# Mutating a nanobody against a bacterial DNA polymerase beta domain-containing protein

The starting design is a 117-residue nanobody that sets its three binding loops, CDR1 to CDR3, against a bacterial DNA polymerase beta domain-containing protein. Nothing here is measured in a lab: the structures are computed, and each effect is judged from the predicted interface.

Target sequence: MKLEHYPSEKLKKEILASIAKHLSIENYRVFFFGSRVTGKNTERSDIDVGIEGPHAIPGHILMDIQDDLSELRMLYKIEVVDFAAVGEKFRSVVGSDREFITVH

Starting nanobody, numbered sequentially rather than by an antibody scheme: EVQLVESGGGLVQTGGSLRLSCTASGSLSRFYYMGWYRQVPGTQYELVAGIILSRYAFYEDSVKGRFTISRDNAKNTLYLQMNSLKPEDTGMYYCAGYSYGSDGPSWGQGTQVTVSS

In silico complex, binder last:
Amino acid sequence: MKLEHYPSEKLKKEILASIAKHLSIENYRVFFFGSRVTGKNTERSDIDVGIEGPHAIPGHILMDIQDDLSELRMLYKIEVVDFAAVGEKFRSVVGSDREFITVH
Amino acid sequence: EVQLVESGGGLVQTGGSLRLSCTASGSLSRFYYMGWYRQVPGTQYELVAGIILSRYAFYEDSVKGRFTISRDNAKNTLYLQMNSLKPEDTGMYYCAGYSYGSDGPSWGQGTQVTVSS
């Protein structure tokens, strides 16, 4: 994905660390999606992060993850989406336009 | 608990237009996914259109090009603009969404859309 003013490998580690506080990461796929992956972004585009596991993430856990990510010291807004909750049609639309952070 | 309320349904002739609204009792910005669903009694719910993060719209093939989903967080409202309506679009239309703070989806009570020949 394209990121102008922040090291992408540092960002990936920070995202995984924030999620790992609340979820067992080996059960989830974590990835970037949206305009920064397709190349249709601007410098001010949000960073869109998907989390996909076997079941929908409890809402209070997803909120805690979102809050932790919003506290990262950067100029970008990170927004998290639970892909288990949004249904097959959206997953189909996103297709292969994902950049995985997790292996597995 | 956030409540969702639909409005804007009615009776319209083939080729006509309707605009559905869905208003939230709380902040709409907490919803990372919202969508419109429809049902004819005795059938399964059908996704009509969905929107992720106020910017990733997607549509069921039968409505693509005729319907437009949008949301206005300042007005706390999700919209469905329905153009070129067909009798097959007749049904009860529901808005639904997933928010960061709630387990499972929130659903409205529905608004009836009837398209006459």
């Amino acid at each position: 994905m394209k990121l102008e003013h922040y090291p992408s490998e540092k960002l990936k580690k920070e995202i995984l660390a924030s999620i790992a506080k609340h979820l067992s990461i080996e059960n989830y796929r974590v990835f970037f999606f949206g305009s920064r992956v397709t190349g249709k972004n601007t410098e001010r585009s949000d960073i869109d992060v998907g989390i996909e596991g076997p079941h929908a993430i409890p809402g209070h856990i997803l909120m805690d993850i979102q809050d932790d990510l919003s506290e990262l010291r950067m100029l970008y807004k990170i927004e998290v989406v639970d892909f288990a909750a949004v249904g097959e049609k959206f997953r189909s639309v996103v297709g292969s336009d994902r950049e995985f952070i997790t292996v597995h | 608990e956030v409540q969702l309320v639909e409005s804007g349904g009615g009776l319209v002739q083939t080729g006509g237009s309707l605009r559905l609204s869905c208003t939230a009792s709380g902040s709409l910005s907490r919803f990372y996914y919202m969508g419109w669903y429809r049902q004819v009694p005795g059938t399964q719910y059908e996704l009509v259109a969905g929107i992720i993060l106020s910017r990733y719209a997607f549509y069921e093939d039968s409505v693509k090009g005729r319907f437009t989903i949008s949301r206005d967080n300042a007005k706390n409202t999700l919209y469905l603009q329905m153009n070129s309506l067909k009798p097959e679009d007749t049904g009860m239309y529901y808005c639904a969404g997933y928010s960061y703070g709630s387990d499972g989806p929130s659903w409205g009570q529905g608004t009836q859309v009837t398209v006459s020949s």

In CDR1, the binder's Y32 lies across target L62, V81, D82, A85 and V86. In CDR2, I52, Y56 and F58 gather around target F90, while R55 forms salt bridges with target D46, D48 and E79. From CDR3, Y100 rests against the target helix bearing L62, M63 and Q66.

Each round mutates the incumbent, the best design so far, and the mutations carry forward only if the result outranks it.

## Round 1: F58N + Y98K

What happens when polar side chains replace aromatics in CDR2 and CDR3? The design is predicted to bind more weakly. N58 still touches target K89 and F90 and adds V93, and K98 keeps target A85, but framework L47 loses target K89. Giving up ring surface may be the cost, though the two mutations cannot be separated.

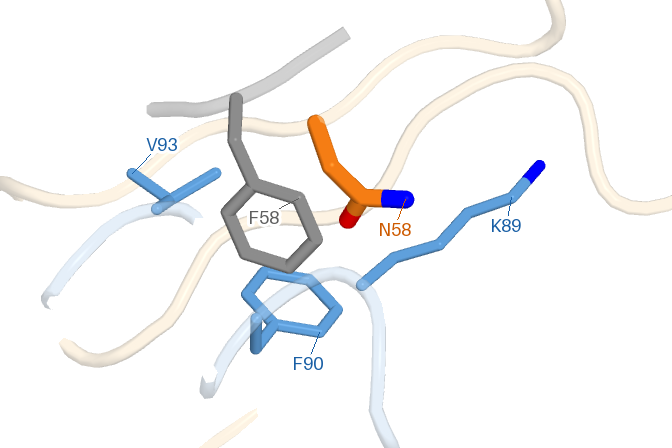
F58N beside target K89, F90 and V93, with the old side chain gray, the new one orange and target residues blue. In every panel, a dashed line is a polar contact in that particular model; some don't hold up in repeat predictions, and the text doesn't count them.

## Round 2: I52M + Y56L

How does CDR2 fare with methionine at 52 and leucine at 56? Predicted binding is weaker. M52 keeps target V81 and trades V86 and F90 for F33. Where Y56 touches target F33, G34, D48 and F90 and hydrogen-bonds to D48, leucine reaches only G34. Together they probably leave this greasy patch less well covered.

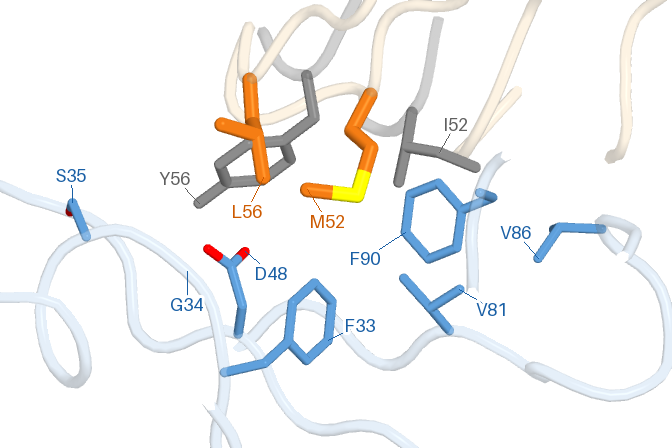
Y56L and I52M among target F33, G34, D48, V81, V86 and F90.

## Round 3: Y32L + Y59D

What if a CDR1 tyrosine becomes leucine and a CDR2 tyrosine becomes aspartate? The mutant is predicted to bind far more weakly, and its placement is too uncertain to read contacts from. In the incumbent, Y32 spreads from target L62 to V86 while Y59 only grazes target K89, making Y32L the likelier, though unproven, cause.

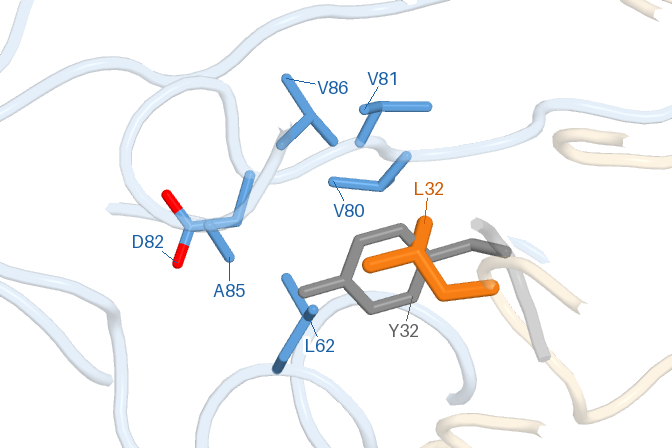
Y32L near target L62, V81, D82, A85 and V86.

## Round 4: D103K

What does reversing a charge in CDR3 do? It weakens predicted binding. D103 rests on target P58 and hydrogen-bonds to the backbone of G59, whereas lysine finds no lasting partner. New backbone bonds from binder G101 and S102 to target G59 do not compensate. The exposed backbone NH groups at the start of a helix generally suit an acid, which may explain the result.

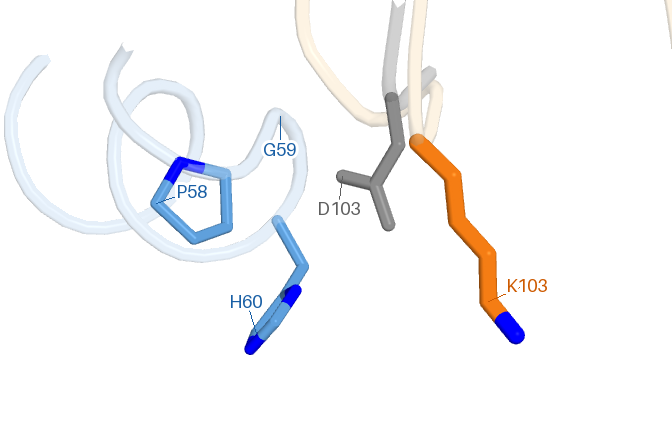
D103K beside target P58, G59 and H60.

## Round 5: A57T + Y98H

How do threonine in CDR2 and histidine in CDR3 compare with the incumbent? This version is predicted to bind more tightly and takes over, carrying both mutations forward. Position 57 makes no stable target contact either way. H98 preserves the tyrosine's packing against target A85 and adds a hydrogen bond to its backbone, a plausible source of the gain, although T57 could contribute indirectly.

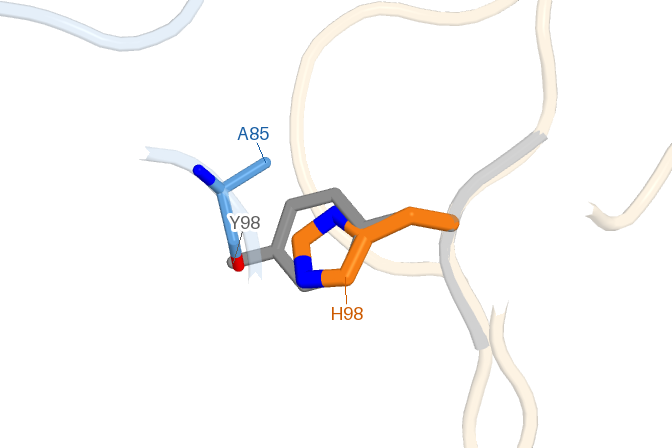
Y98H next to target A85.

## Round 6: F58W

What comes of a larger ring at CDR2 position 58? Tighter binding is predicted, and W58 joins the incumbent. Tryptophan retains target K89 and F90 and extends to V93, while binder L47 gains target F90 and Y56 gains V93. N58 also reaches V93 in round 1, so the benefit probably lies in how broadly the ring covers this helix.

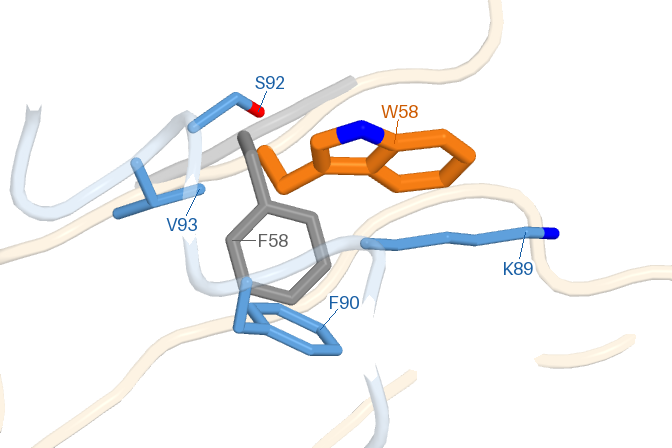
F58W against target K89, F90, S92 and V93.

## Round 7: L53G

What follows from removing the side chain at CDR2 position 53? The nanobody is predicted to bind much more weakly. Leucine lies on the target's strands at D48, E79 and V81, which glycine hardly reaches. The binder's R55 also loses its salt bridges to target D46, D48 and E79, suggesting that in this incumbent leucine helps position the loop.

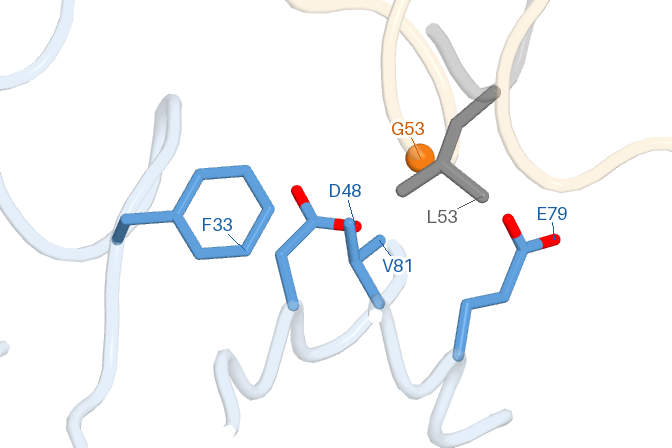
L53G over target F33, D48, E79 and V81.

## Round 8: L28I + L53G + Y56I

How does that glycine do alongside isoleucines in CDR1 and CDR2? The trio is predicted to bind more weakly than the incumbent. Position 28 stays clear of the target, G53 only brushes target E79, and R55 again loses its salt bridges. I56 keeps target F33 and G34 but gives up V93 and the hydrogen bond to D48. The drop is smaller than with L53G alone, hinting that an isoleucine softens it.

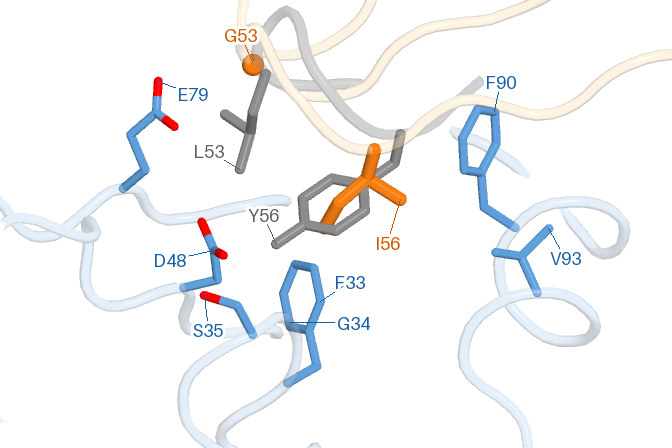
Y56I and L53G near target F33, G34, D48, E79 and V93.

## Round 9: Y33A + Y56I + S102L

What results from one mutation in each loop? The combination is predicted to bind more tightly and becomes the incumbent. A33 keeps target F90 but releases V86. I56 sits on target F33 and V93 without the tyrosine's hydrogen bond to D48, and L102, like serine, merely skims target G59.

Binder I52 now reaches target F33 and V93 too. Removing two bulky rings may let CDR2 settle into the hydrophobic patch, but no single mutation can take the credit.

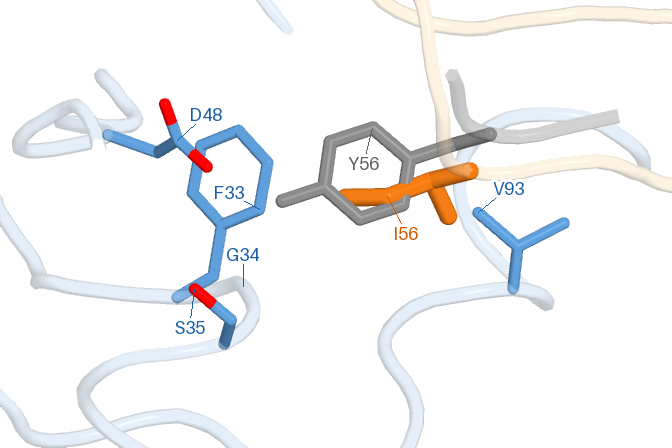
Y56I among target F33, G34, D48 and V93.

## Round 10: L53G + P105L

How does this incumbent respond to glycine at 53 with leucine in CDR3? Predicted binding is about the same, so the incumbent stays. Neither residue at 105 engages the target. G53 gives up the leucine's packing on the strands, and R55 loses its bridges to target D46 and D48. The contacts do not explain why this costs so little.

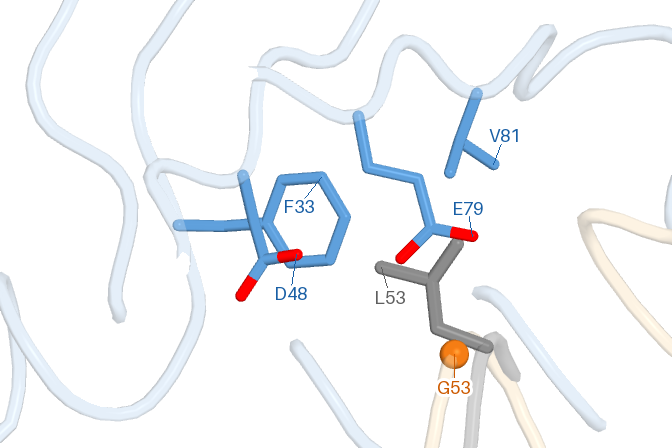
L53G beside target F33, D48, E79 and V81.

## Round 11: L28I + L53G + P105L

What does adding L28I to that pair do? The design is predicted to bind about as tightly as the incumbent and is set aside. I28 and L105 remain off the interface, and G53 scarcely meets target E79. Binder Y32 gains target V86, while I52 loses F83 and V93 and R55 loses its bridge to D46.

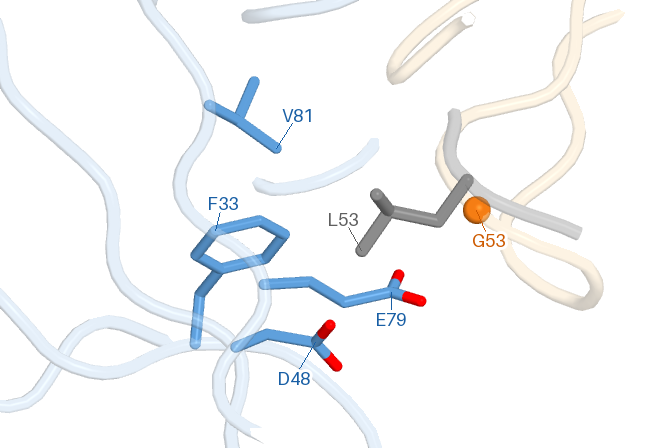
L53G with target F33, D48, E79 and V81 around it.

## Round 12: L53G

And L53G by itself on the present incumbent? Predicted binding is essentially unchanged, and leucine stays. Glycine makes only glancing contact and R55 loses its bridge to target D46, but binder S54 now touches D46 and hydrogen-bonds to D48, perhaps compensating. The same mutation is very costly in round 7, so its effect depends on the round 9 mutations.

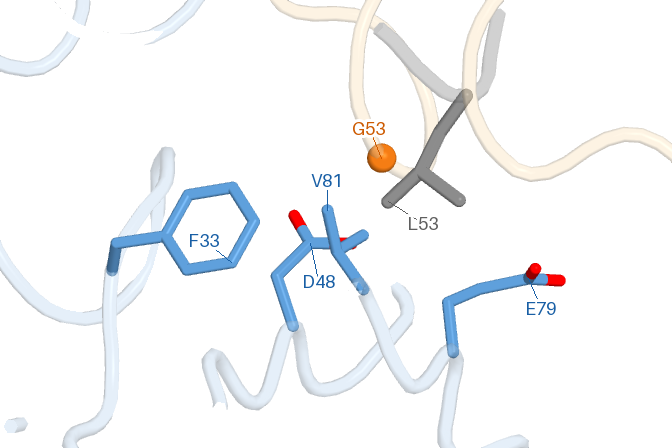
L53G facing target F33, D48, E79 and V81.

## Round 13: A33F + I56Y + W58A

What if rings return to 33 and 56 while 58 shrinks to alanine? Weaker binding is predicted. The binder's new phenylalanine adds target V86, and Y56 recovers the hydrogen bond to target D48 but leaves V93. A58 loses target K89, and binder I52 loses target F33 and F83. The regained hydrogen bond apparently cannot offset the altered packing.

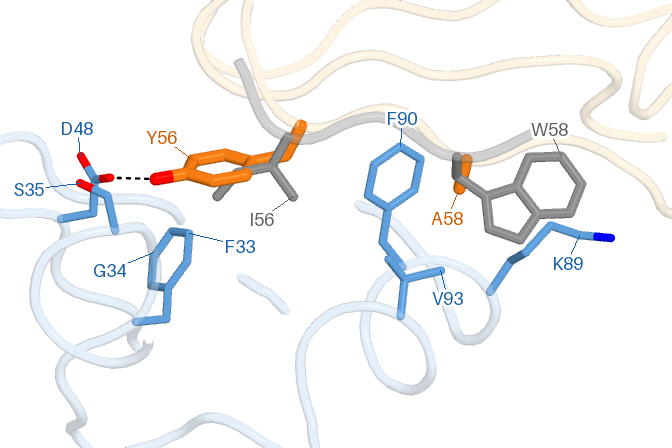
I56Y and W58A near target F33, D48, K89, F90 and V93.

## Round 14: Y32W + A33I + I51G

How do larger CDR1 side chains fare with a glycine at the base of CDR2? They are predicted to bind far more weakly in this combination. W32 adds target A85 and V86, I33 adds V86, and position 51 stays marginal to target F90. Yet binder I52 loses target F83 and V93, and H98 loses V86. Crowding in CDR1 or a destabilized CDR2 could each be responsible.

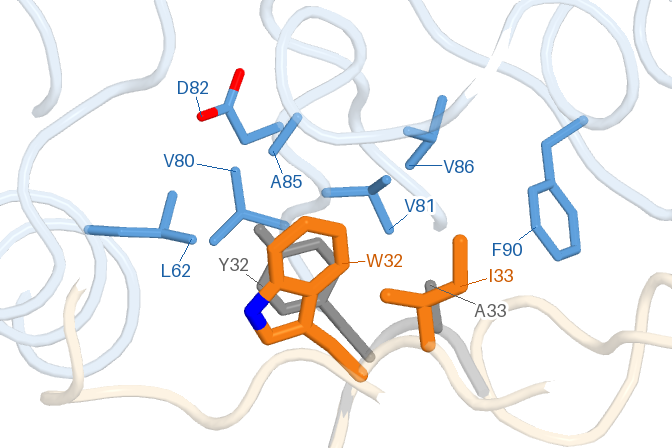
Y32W and A33I against target L62, V81, D82, A85, V86 and F90.

## Round 15: A33F + W58D + L102S

What about phenylalanine at 33, an acid at 58 and serine back at 102? Predicted binding becomes much weaker. The phenylalanine again adds target V86, and 102 remains peripheral. D58 lies against target F90 and V93 rather than pairing with K89, and binder I52 and I56 both lose V93. A charge on this hydrophobic surface is a likely, though not isolated, penalty.

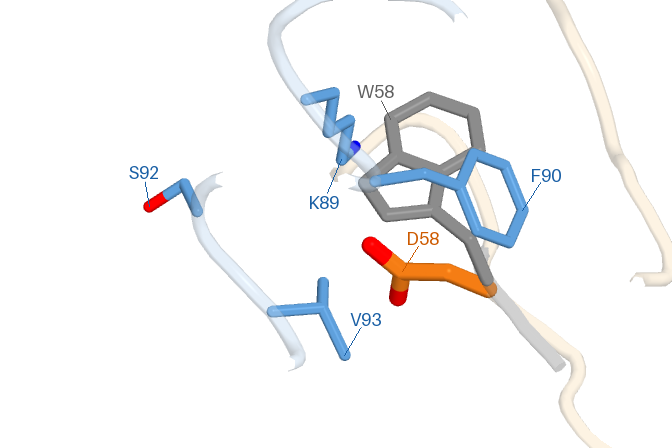
W58D beside target K89, F90, S92 and V93.

## Round 16: Y32T + Y100I + D103S

What happens with smaller side chains at one CDR1 and two CDR3 positions? This design is predicted to bind far more weakly, with no reliable placement on the target. In the incumbent, Y100 lies on target L62, M63, Q66 and V80, hydrogen-bonding to Q66 and the V80 backbone, which isoleucine's side chain cannot do. Y32's ring and D103's acid disappear too, so the blame cannot be divided.

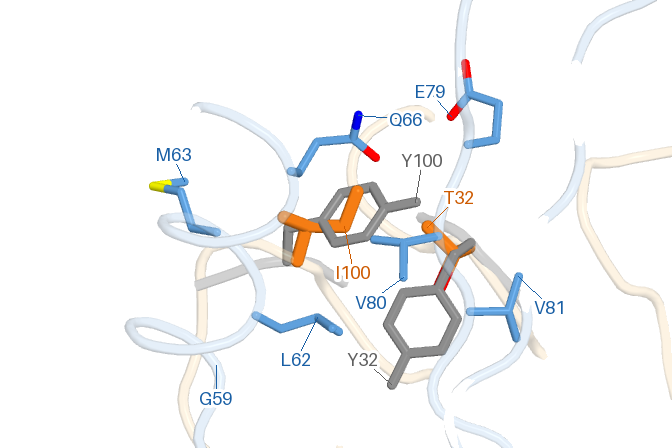
Y100I and Y32T near target L62, M63, Q66, V80 and V81.

## Round 17: L28I + S99A

How do two conservative swaps, in CDR1 and CDR3, play out? Predicted binding holds about level, and neither is kept. Neither position has a lasting target contact before or after, which fits the result, although binder I52 slips off target V93.

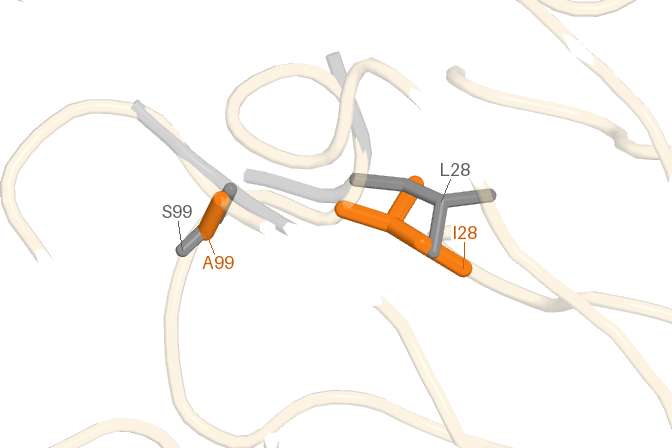
L28I and S99A, with no target residue close enough to draw.

## Round 18: I52V + L53N + D103E

What about a shorter 52, a polar 53 and a longer acid at 103? The mutant is predicted to bind more weakly. V52 keeps target F33, V81 and F90 but misses F83 and V93. N53 hydrogen-bonds to target D48 while losing V81, and E103 preserves the bond to the G59 backbone. Thinner hydrophobic packing in CDR2 is a plausible cause.

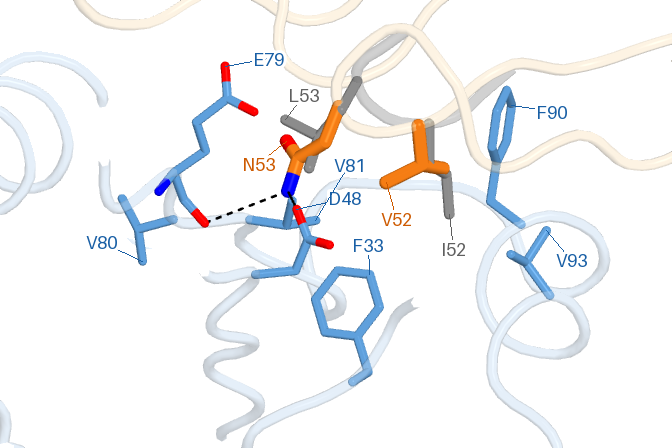
I52V and L53N among target F33, D48, E79, V81, F90 and V93.

## The resulting design

The best design comes from round 9 and carries Y33A + Y56I + A57T + F58W + Y98H + S102L. It has a confidently modelled interface and is predicted to bind far more tightly than the start.

Final nanobody: EVQLVESGGGLVQTGGSLRLSCTASGSLSRFYAMGWYRQVPGTQYELVAGIILSRITWYEDSVKGRFTISRDNAKNTLYLQMNSLKPEDTGMYYCAGHSYGLDGPSWGQGTQVTVSS

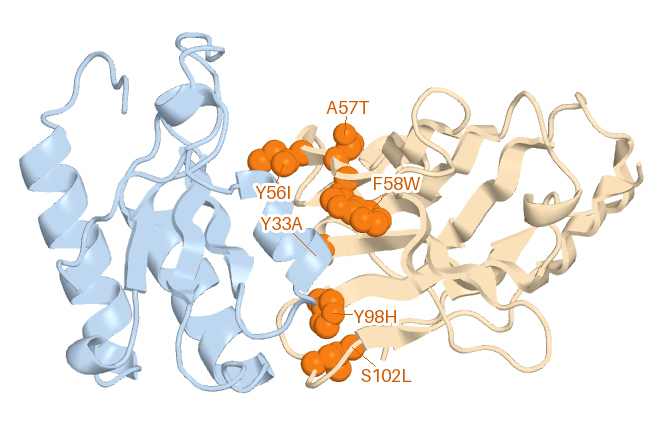
The whole final complex, with the target pale blue, the binder pale orange and side chains that differ from the start as orange spheres.

## What this target wants

The predictions favor hydrophobic cover for target F33, V81, F83, F90 and V93. Binder I52 sits at its center, with isoleucine at 56, a small residue at 33 and tryptophan at 58 along the K89 helix. Of the retained mutations, only F58W is shown to help on its own.

Around target L62, they favor keeping tyrosines at binder 32 and 100, the latter offering both a ring and hydrogen bonds. Every design replacing either falls far in predicted binding, though always with other mutations present. An acid at binder 103 appears to suit the target's G59 backbone, and H98 fits beside target V86. R55 complements target D46, D48 and E79, yet some of its salt bridges prove dispensable, as does L53 after round 9.

The predictions argue against lysine at binder 103 and, less directly, against small or charged residues at 58, bulk at 33, and trading hydrophobic packing in CDR2 for a hydrogen bond to target D48.